Substitutions in a nanobody against a phage tail assembly protein

The target is a phage tail assembly protein, or possibly one domain of it. The site is a helical surface mixing hydrophobic and charged side chains.

Target sequence: MVQVRVHETPSAVAESPVKSDQVRDASGRVITLRELDPVQESRLTVAVGPEMAINVMYMNMYAFPAAAVADIDGEEYPLPQNPKQIEGMLAILGKSGLKAISASLRARAKDEDDEATATAAKN

Starting nanobody: QVQLVESGGGLVQAGGSLRLSCAASGSSVSNFIVGWYRQAPGKERELVAAILIDDSTAYADSVKGRFTISRDNAKNTVYLQMNSLKPEDTAVYYCNFIDVSSPGGYYNAKQYWGKGTPVTVSS

Predicted complex (target, then binder):
Amino acid sequence: MVQVRVHETPSAVAESPVKSDQVRDASGRVITLRELDPVQESRLTVAVGPEMAINVMYMNMYAFPAAAVADIDGEEYPLPQNPKQIEGMLAILGKSGLKAISASLRARAKDEDDEATATAAKN
Amino acid sequence: QVQLVESGGGLVQAGGSLRLSCAASGSSVSNFIVGWYRQAPGKERELVAAILIDDSTAYADSVKGRFTISRDNAKNTVYLQMNSLKPEDTAVYYCNFIDVSSPGGYYNAKQYWGKGTPVTVSS
């Protein structure tokens, strides 16, 4: 009987591994992220209005991170439908939640760009 | 690359009209969110009008009912029709094109600015 026992370095009781659609923020919350399809992105731009939708910084720093939250520690959240709901989610997330989500969204955007470039080069 | 050229500015009497044009080269205007901004001497640049990809629009309160933003895909140009001009509309007007069509959407958005076209409204 072969058992590969990695000496359990007494890892602190490790938080469960997160799934690919989840991030863990610095306070230990597990946040499940939704991917927005084009219909959902359109709904978000309507929800914020054209004046805010042209503001790329607002959209990337606040609107998209707020809209990306599907679940926090088992509590589900719908797509925000107005700026007040965006602000409410930002208040729930705080700095730690927002930082974790923003890093994940930047990584997703980079991966999508890299895949498109690789596909074009292959053709 | 994408380049933007504004035109149509000049000197006009109060109550008059001007139509600003922002002609794009290097990509189709249909792929962009477009804003017109203005900056008076000693003031910060402010959004005047915006048109989203679905052609929904927004206007600053100070210009509502007087200014109209529009897009002409055939001429690859965006317009700002300015009616009932007032001395306080005196500014340099800039067009801003935002490309959110790349993979990664708003995160990878690219922004382009024209060089500006001066508008002077005399009393």
């Amino acid at each position: 009987m072969v058992q590969v026992r990695v000496h359990e370095t007494p890892s602190a009781v490790a938080e469960s591994p997160v799934k690919s659609d989840q991030v863990r923020d610095a306070s230990g919350r597990v946040i499940t992220l939704r991917e927005l399809d084009p219909v959902q992105e359109s709904r978000l731009t309507v929800a914020v209005g054209p004046e805010m939708a042209i503001n790329v910084m607002y959209m990337n720093m606040y609107a998209f991170p707020a809209a990306a939250v599907a679940d926090i520690d088992g509590e589900e959240y719908p797509l925000p439908q107005n700026p007040k709901q965006i602000e409410g989610m930002l208040a729930i997330l705080g700095k730690s939640g927002l930082k974790a989500i923003s890093a994940s969204l930047r990584a997703r955007a980079k991966d999508e760009d890299d895949e498109a470039t690789a596909t074009a080069a292959k053709n | 690359q994408v380049q933007l050229v504004e035109s149509g500015g000049g000197l006009v009497q109060a109550g008059g009209s001007l139509r600003l044009s922002c002609a794009a080269s290097g990509s189709s205007v249909s792929n962009f969110i477009v804003g017109w901004y203005r900056q008076a001497p000693g003031k910060e640049r402010e959004l005047v009008a915006a048109i989203l990809i679905d052609d929904s629009t927004a206007y600053a309160d100070s210009v509502k009912g007087r200014f109209t933003i529009s897009r002409d895909n055939a001429k690859n140009t965006v317009y700002l029709q300015m009616n009932s001009l007032k001395p306080e509309d005196t500014a340099v007007y800039y067009c801003n094109f935002i490309d959110v069509s790349s993979p990664g959407g708003y995160y990878n958005a690219k922004q382009y600015w024209g060089k500006g076209t001066p508008v002077t409204v005399s009393s």

Every structure and outcome here comes from evaluating computer models, and nothing is measured. Nanobody numbering is sequential along the chain. Each round is built on, and compared with, the best design so far.

Round 1. In the binder's CDR3, Tyr106 lies against target Ala53, Val56, Met59 and Phe64, hydrogen-bonding to the Ala53 backbone. Tyr107 rests on target Arg106 and Ala109, and both tyrosines' backbones bond to target Asn60. Is predicted binding better after p.Tyr106Phe and p.Tyr107Leu? Result: No, it's worse, and both are dropped. No reliable pose emerges. Losing the hydroxyl at 106 or the ring at 107 could be responsible.

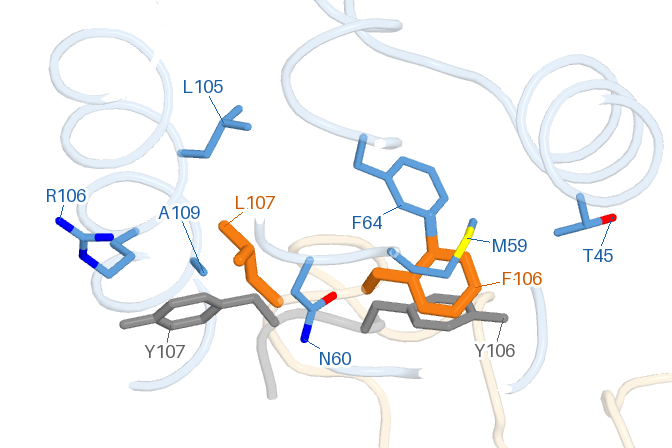
Substitutions p.Tyr106Phe and p.Tyr107Leu near target Met59, Asn60, Phe64 and Arg106, with old side chains gray, new ones orange and target residues blue. Dashes in these pictures mark polar contacts in a single prediction; the discussion ignores those that don't recur across predictions.

Round 2. Would you expect p.Tyr107Phe alone, at that contact with target Arg106 and Ala109, to destabilise the complex? Result: No, predicted stability stays about the same, so tyrosine remains. Phenylalanine preserves the contacts and also leans on Asn60, suggesting the hydroxyl is dispensable.

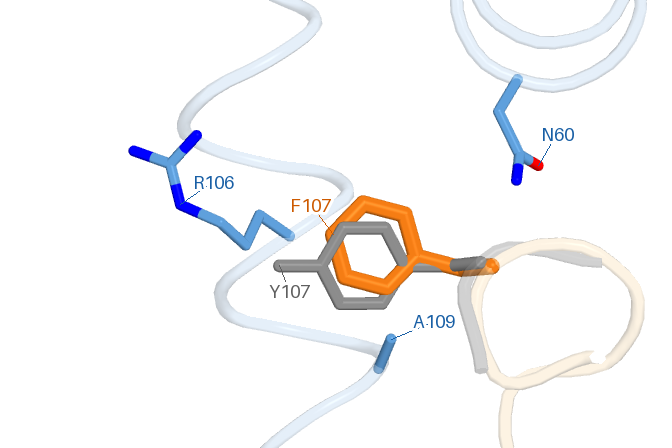
Substitution p.Tyr107Phe beside target Asn60, Arg106 and Ala109.

Round 3. Binder Leu52, in CDR2, touches target Pro50 and Ala53. How would you characterise p.Leu52Ile combined with p.Tyr107Phe? Result: Improved predicted binding, and both are kept. Ile52 meets target Thr45, Val46 and Pro50, Phe107 adds target Leu105, and binder Ile53, Asp54 and Asn108 gain contacts. Since Phe107 alone was neutral, isoleucine's branched shape probably supplies the better fit.

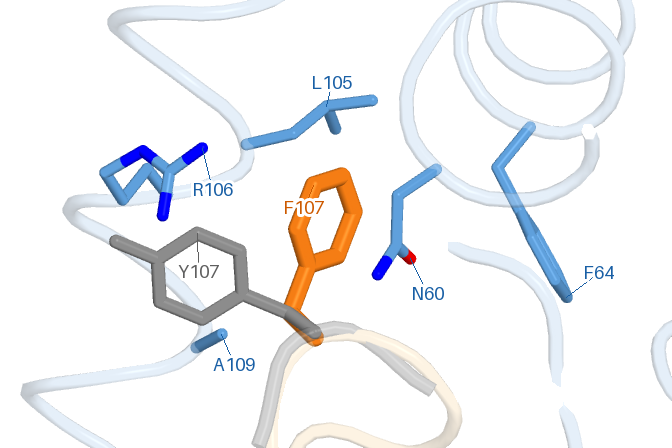
Substitution p.Tyr107Phe among target Asn60, Leu105, Arg106 and Ala109.

Round 4. In CDR2, Asp55 has no consistent partner, while Ala58 sits against target Pro50 and Glu51. Is predicted binding better after p.Asp55Gly and p.Ala58Gly? Result: Better, yes, and both carry forward. Gly55 stays free, Gly58 only grazes the target, and the new contacts of binder 53, 54 and 108 fade. However, binder Tyr59 gains a backbone hydrogen bond to Glu51, perhaps because the glycines let the loop resettle.

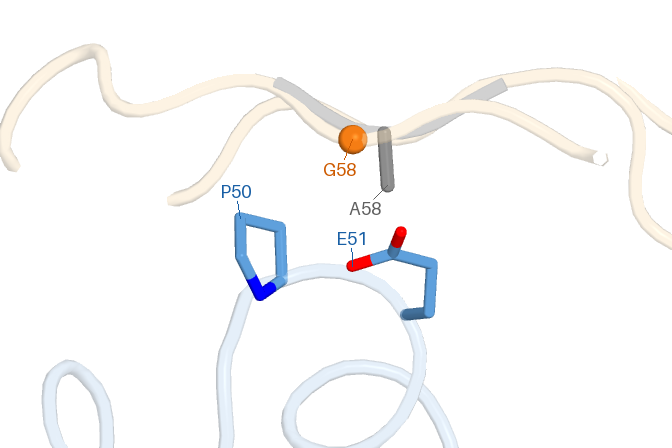
Substitution p.Ala58Gly beside target Pro50 and Glu51.

Round 5. Binder Gly58 skims target Pro50 and Glu51, and Tyr106 fills the patch around target Val56, Met59 and Phe64. Would you expect p.Gly58Met with p.Tyr106Gln to destabilise the complex? Result: Yes, severe destabilisation is predicted, and neither is kept. The model finds no convincing placement. Methionine may crowd the interface, or glutamine may cover the hydrophobic patch poorly.

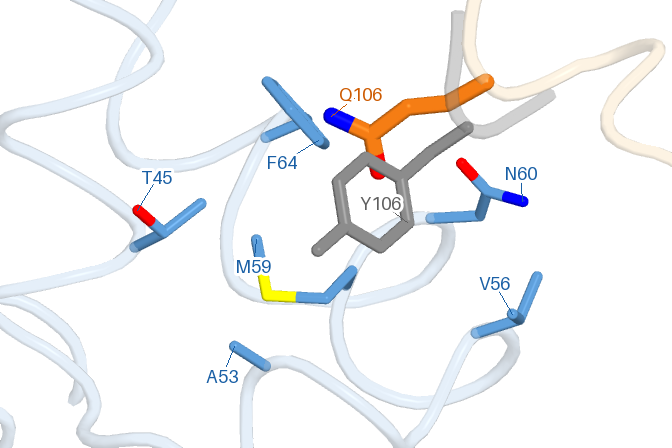
Substitution p.Tyr106Gln, laid onto the earlier pose, near target Ala53, Val56, Met59 and Phe64.

Round 6. With binder Gly58 close to target Pro50, and Phe107 on target Arg106 and Ala109, what do you make of p.Gly58Arg plus p.Phe107Met? Result: Greatly impaired predicted binding, so both are discarded. The pose is uncertain. Bulk at 58 and the missing ring at 107 are both plausible causes.

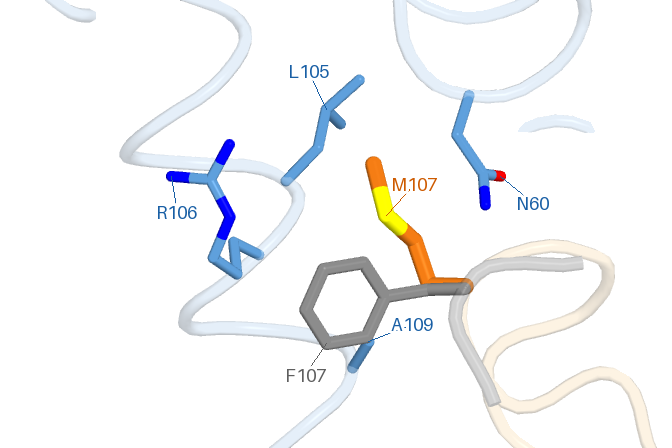
Substitution p.Phe107Met near target Asn60, Leu105, Arg106 and Ala109.

Round 7. Binder Asp54, in CDR2, hardly reaches target Val46. Is predicted binding better after p.Asp54Glu? Result: Better, yes, and it is kept. Glu54 now rests against Val46. The charge is unchanged, so the extra methylene probably supplies useful reach.

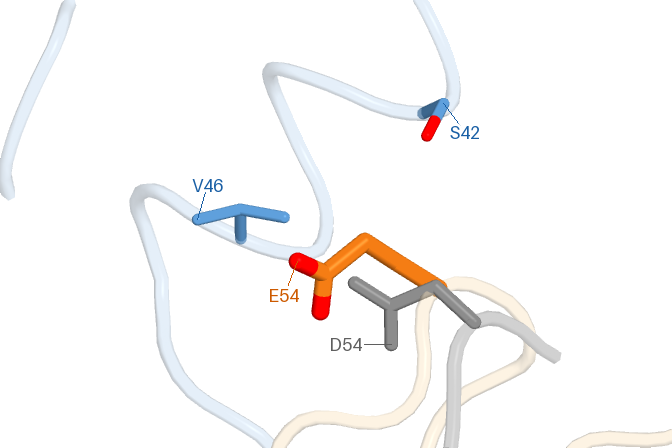
Substitution p.Asp54Glu near target Ser42 and Val46.

Round 8. Binder Ile52 covers target Thr45, Val46 and Pro50, and the binder's Ala109, in CDR3, touches target Val56. Would you expect p.Ile52Arg with p.Ala109Pro to destabilise the complex? Result: Yes, markedly so in the prediction, and both are dropped. No trustworthy pose appears. Arginine brings charge to a largely nonpolar patch, while proline may distort CDR3.

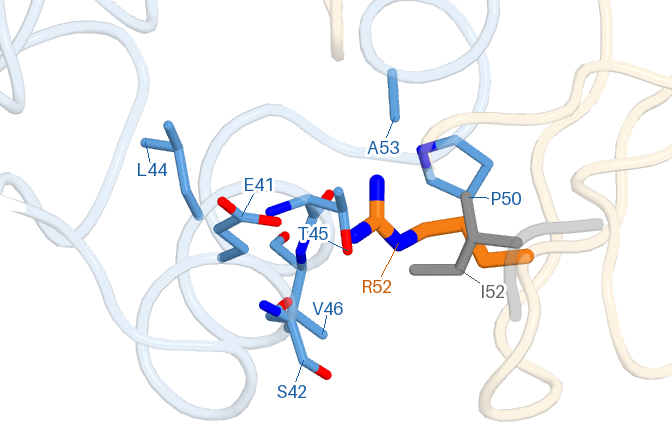
Substitution p.Ile52Arg, laid onto the earlier pose, near target Thr45, Val46 and Pro50.

Round 9. Binder Ser56, in CDR2, just brushes target Pro50. How would you characterise p.Ser56Thr? Result: Essentially unchanged predicted binding, so serine stays. Threonine makes fuller contact with Pro50, but one added methyl apparently counts for little here.

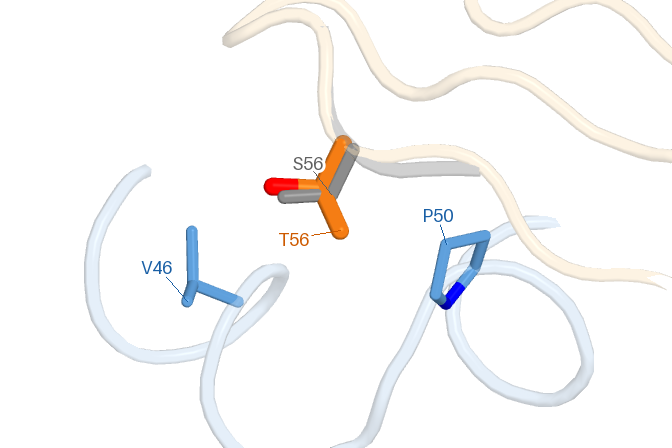
Substitution p.Ser56Thr near target Val46 and Pro50.

Round 10. Binder Ile52 lies on target Thr45, Val46 and Pro50, and Phe107 on target Arg106 and Ala109. Is predicted binding better after p.Ile52Leu and p.Phe107Ser? Result: No, it's worse, and neither stays. Leu52 trades Val46 for Ala53, and Ser107 merely grazes target Asn60. Binder Pro103 and Gly104 lose their hold on target Ala116 and Glu112, suggesting that CDR3 loosens.

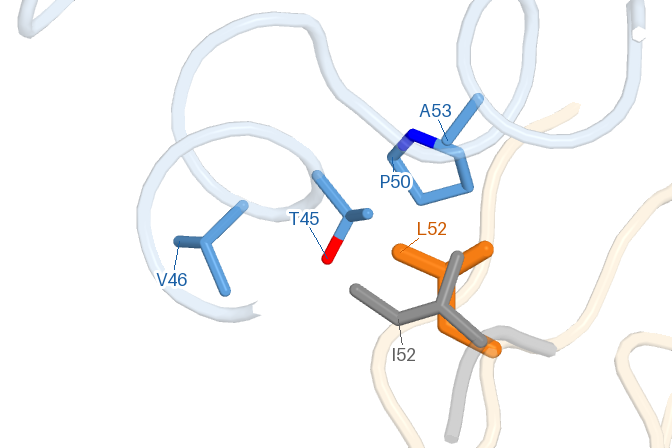
Substitution p.Ile52Leu among target Thr45, Val46, Pro50 and Ala53.

Round 11. Gly35, in CDR1, lightly touches target Ile54, and the backbone of Gly104, in CDR3, hydrogen-bonds to target Glu112. Would you expect p.Gly35Phe with p.Gly104Ser to destabilise the complex? Result: Yes, it is predicted to be much less stable, and both glycines remain. The binder has no dependable placement. The ring may lack room, or the loop may need glycine's flexibility.

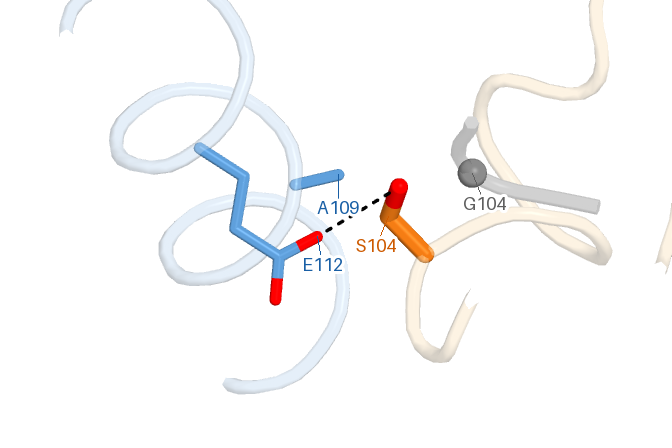
Substitution p.Gly104Ser near target Ala109 and Glu112.

Round 12. Binder Tyr106 contacts target Thr45, Val56, Met59 and Phe64, with hydrogen bonds to Ala53 and Asn60. How would you characterise p.Tyr106Lys? Result: Severely impaired predicted binding, so tyrosine stays. The pose shifts, leaving lysine against target Ala109. Binder Ile33 and Ser102 find new partners, but Leu47, Ile52 and Tyr59 lose contacts. A charged, flexible chain apparently cannot replace the ring as an anchor.

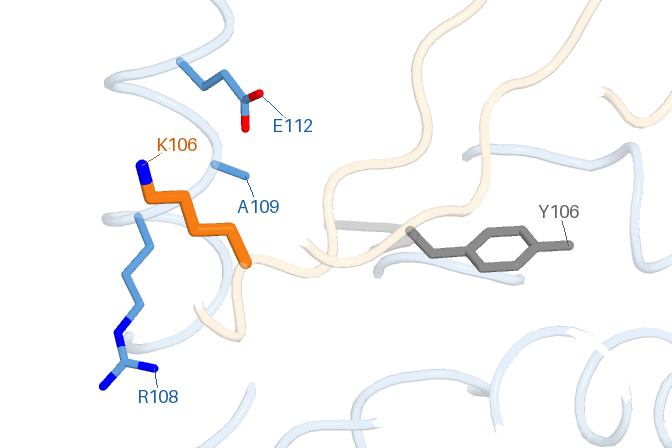
Substitution p.Tyr106Lys near target Arg108, Ala109 and Glu112, with the old binder laid onto the new pose.

Round 13. The backbone of Tyr59, in CDR2, bonds to target Glu51, while Ile98, in CDR3, touches target Ile54 and Val56. Is predicted binding better after p.Tyr59Ser and p.Ile98Leu? Result: Better, yes, and both carry forward. Leu98 keeps the same partners, and binder Ile33 gains target Ala53. Yet the backbone bonds from 59 and 107 disappear, and binder Ala50 and Tyr106 each lose a contact. The contacts do not readily explain this gain.

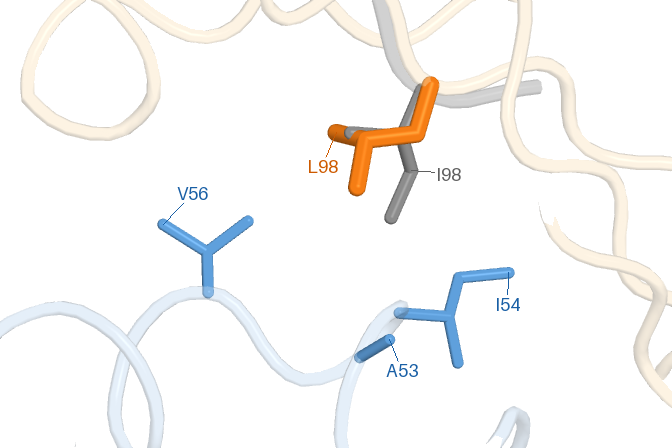
Substitution p.Ile98Leu beside target Ala53, Ile54 and Val56.

Round 14. Binder Thr57, in CDR2, scarcely touches target Pro50. Would you expect p.Thr57Ile to destabilise the complex? Result: No, predicted stability is about the same, and threonine remains. Isoleucine is equally distant, so this side chain probably contributes little.

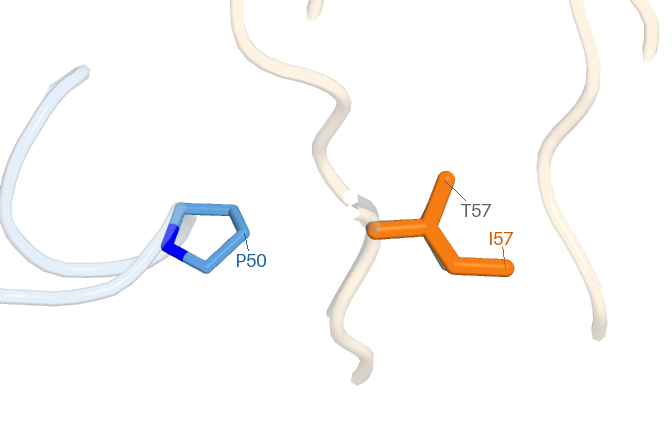
Substitution p.Thr57Ile near target Pro50.

Round 15. Binder Ala50, in CDR2, rests on target Pro50, and Asn96, in CDR3, grazes target Ile54. How would you characterise p.Ala50Trp with p.Asn96Met? Result: Greatly impaired predicted binding, and both are dropped. Trp50 reaches Pro50 and Glu51, and Met96 settles against Ile54. These added contacts do not explain the loss, though crowding might.

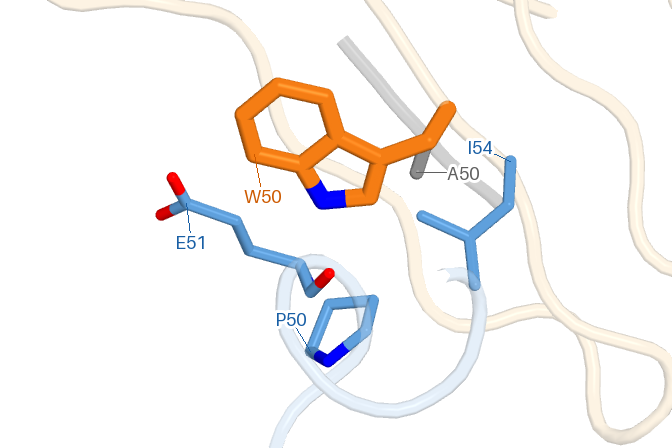
Substitution p.Ala50Trp near target Pro50, Glu51 and Ile54.

Round 16. Binder Gly58 skims target Pro50 and Glu51, and Pro103, in CDR3, meets target Ala116. Is predicted binding better after p.Gly58Ile and p.Pro103Leu? Result: No, it's far worse, and neither is kept. The pose is unresolved. Isoleucine may be too bulky, or the loop may depend on proline's rigidity.

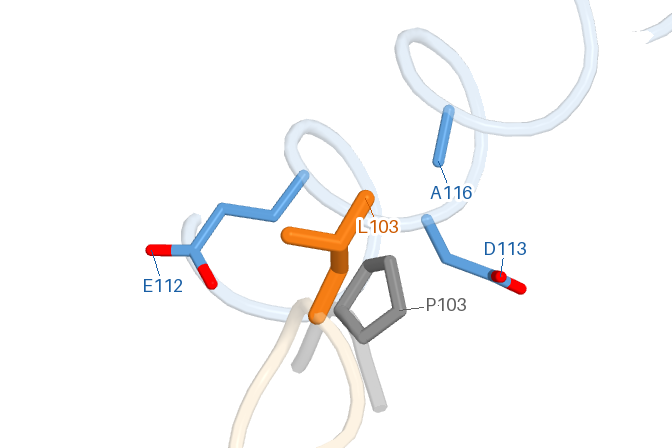
Substitution p.Pro103Leu, laid onto the earlier pose, near target Glu112, Asp113 and Ala116.

Round 17. Binder Leu98 covers target Ile54 and Val56, and Phe107 covers target Arg106 and Ala109. Would you expect p.Leu98Ala with p.Phe107Leu to destabilise the complex? Result: Yes, strong destabilisation is predicted, so both are discarded. Ala98 hardly reaches Ile54, and Leu107 trades Ala109 for Asn60. Binder Ala50 gains Ile54, but Pro103 and Gly104 lose their partners. The smaller side chains probably leave CDR3 poorly supported.

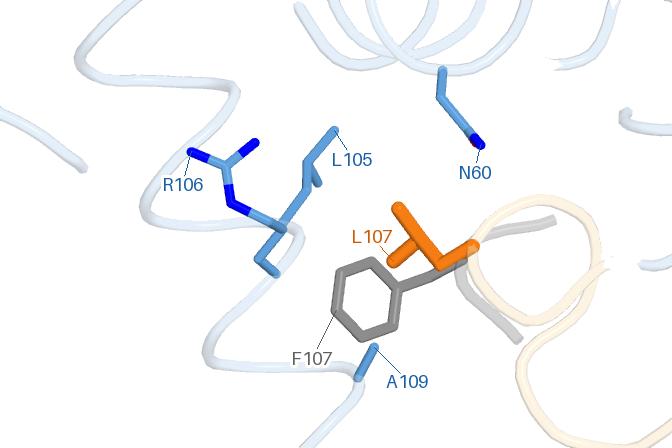
Substitution p.Phe107Leu near target Asn60, Leu105, Arg106 and Ala109.

Round 18. Ile33, in CDR1, lies on target Ala53 and Ile54, while binder Gly58 brushes Pro50 and Glu51. How would you characterise p.Ile33Thr with p.Gly58Gln? Result: Impaired predicted binding, and neither stays. Thr33 retains only Ile54. Gln58 presses against Pro50 and Glu51, hydrogen-bonding to the latter's backbone and side chain. Those bonds may not repay lost hydrophobic contact or added bulk.

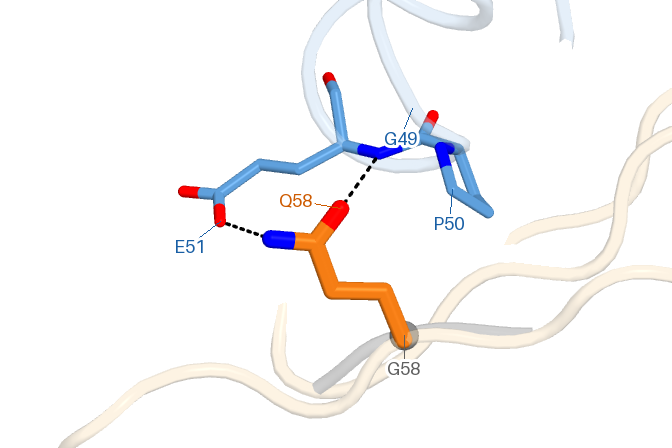
Substitution p.Gly58Gln beside target Gly49, Pro50 and Glu51.

The best design overall comes from round 13 and carries p.Leu52Ile, p.Asp54Glu, p.Asp55Gly, p.Ala58Gly, p.Tyr59Ser, p.Ile98Leu and p.Tyr107Phe. It is predicted to bind far better than the start, with a confidently modelled interface.

Final nanobody: QVQLVESGGGLVQAGGSLRLSCAASGSSVSNFIVGWYRQAPGKERELVAAIIIEGSTGSADSVKGRFTISRDNAKNTVYLQMNSLKPEDTAVYYCNFLDVSSPGGYFNAKQYWGKGTPVTVSS

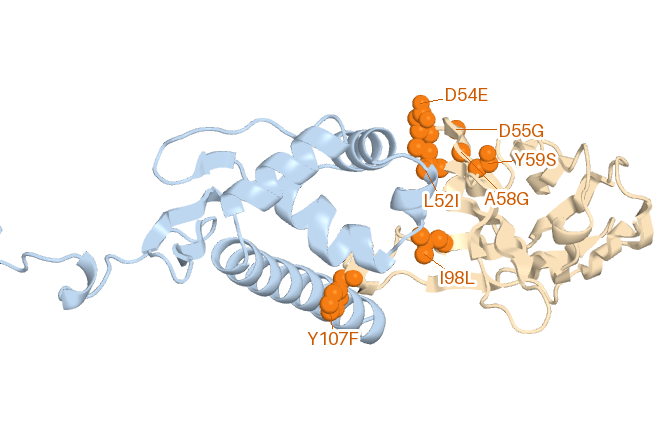
The final complex, with the target pale blue, the binder pale orange and side chains that differ from the start as orange spheres.

What does this target want? The predictions favor tyrosine at binder 106, its ring on target Val56, Met59 and Phe64 and its hydroxyl bonded to the Ala53 backbone. They favor an aromatic ring at binder 107, against target Arg106 and Ala109. In CDR2, isoleucine at 52 suits target Thr45, Val46 and Pro50, and glutamate at 54 reaches Val46. Binder Ile33, framework Leu47, Leu98 and Ala109 supply nonpolar cover for target Ile54 and Val56, while Pro103 and Gly104 hold the loop against target Ala116 and Glu112.

The predictions argue against lysine at binder 106. Less certainly, because these were tried only in pairs, they disfavor larger residues at binder 35, 50, 58 and 96, arginine at 52, a small residue at 98, and losing the ring at 107. Extra contacts alone do not ensure better predicted binding.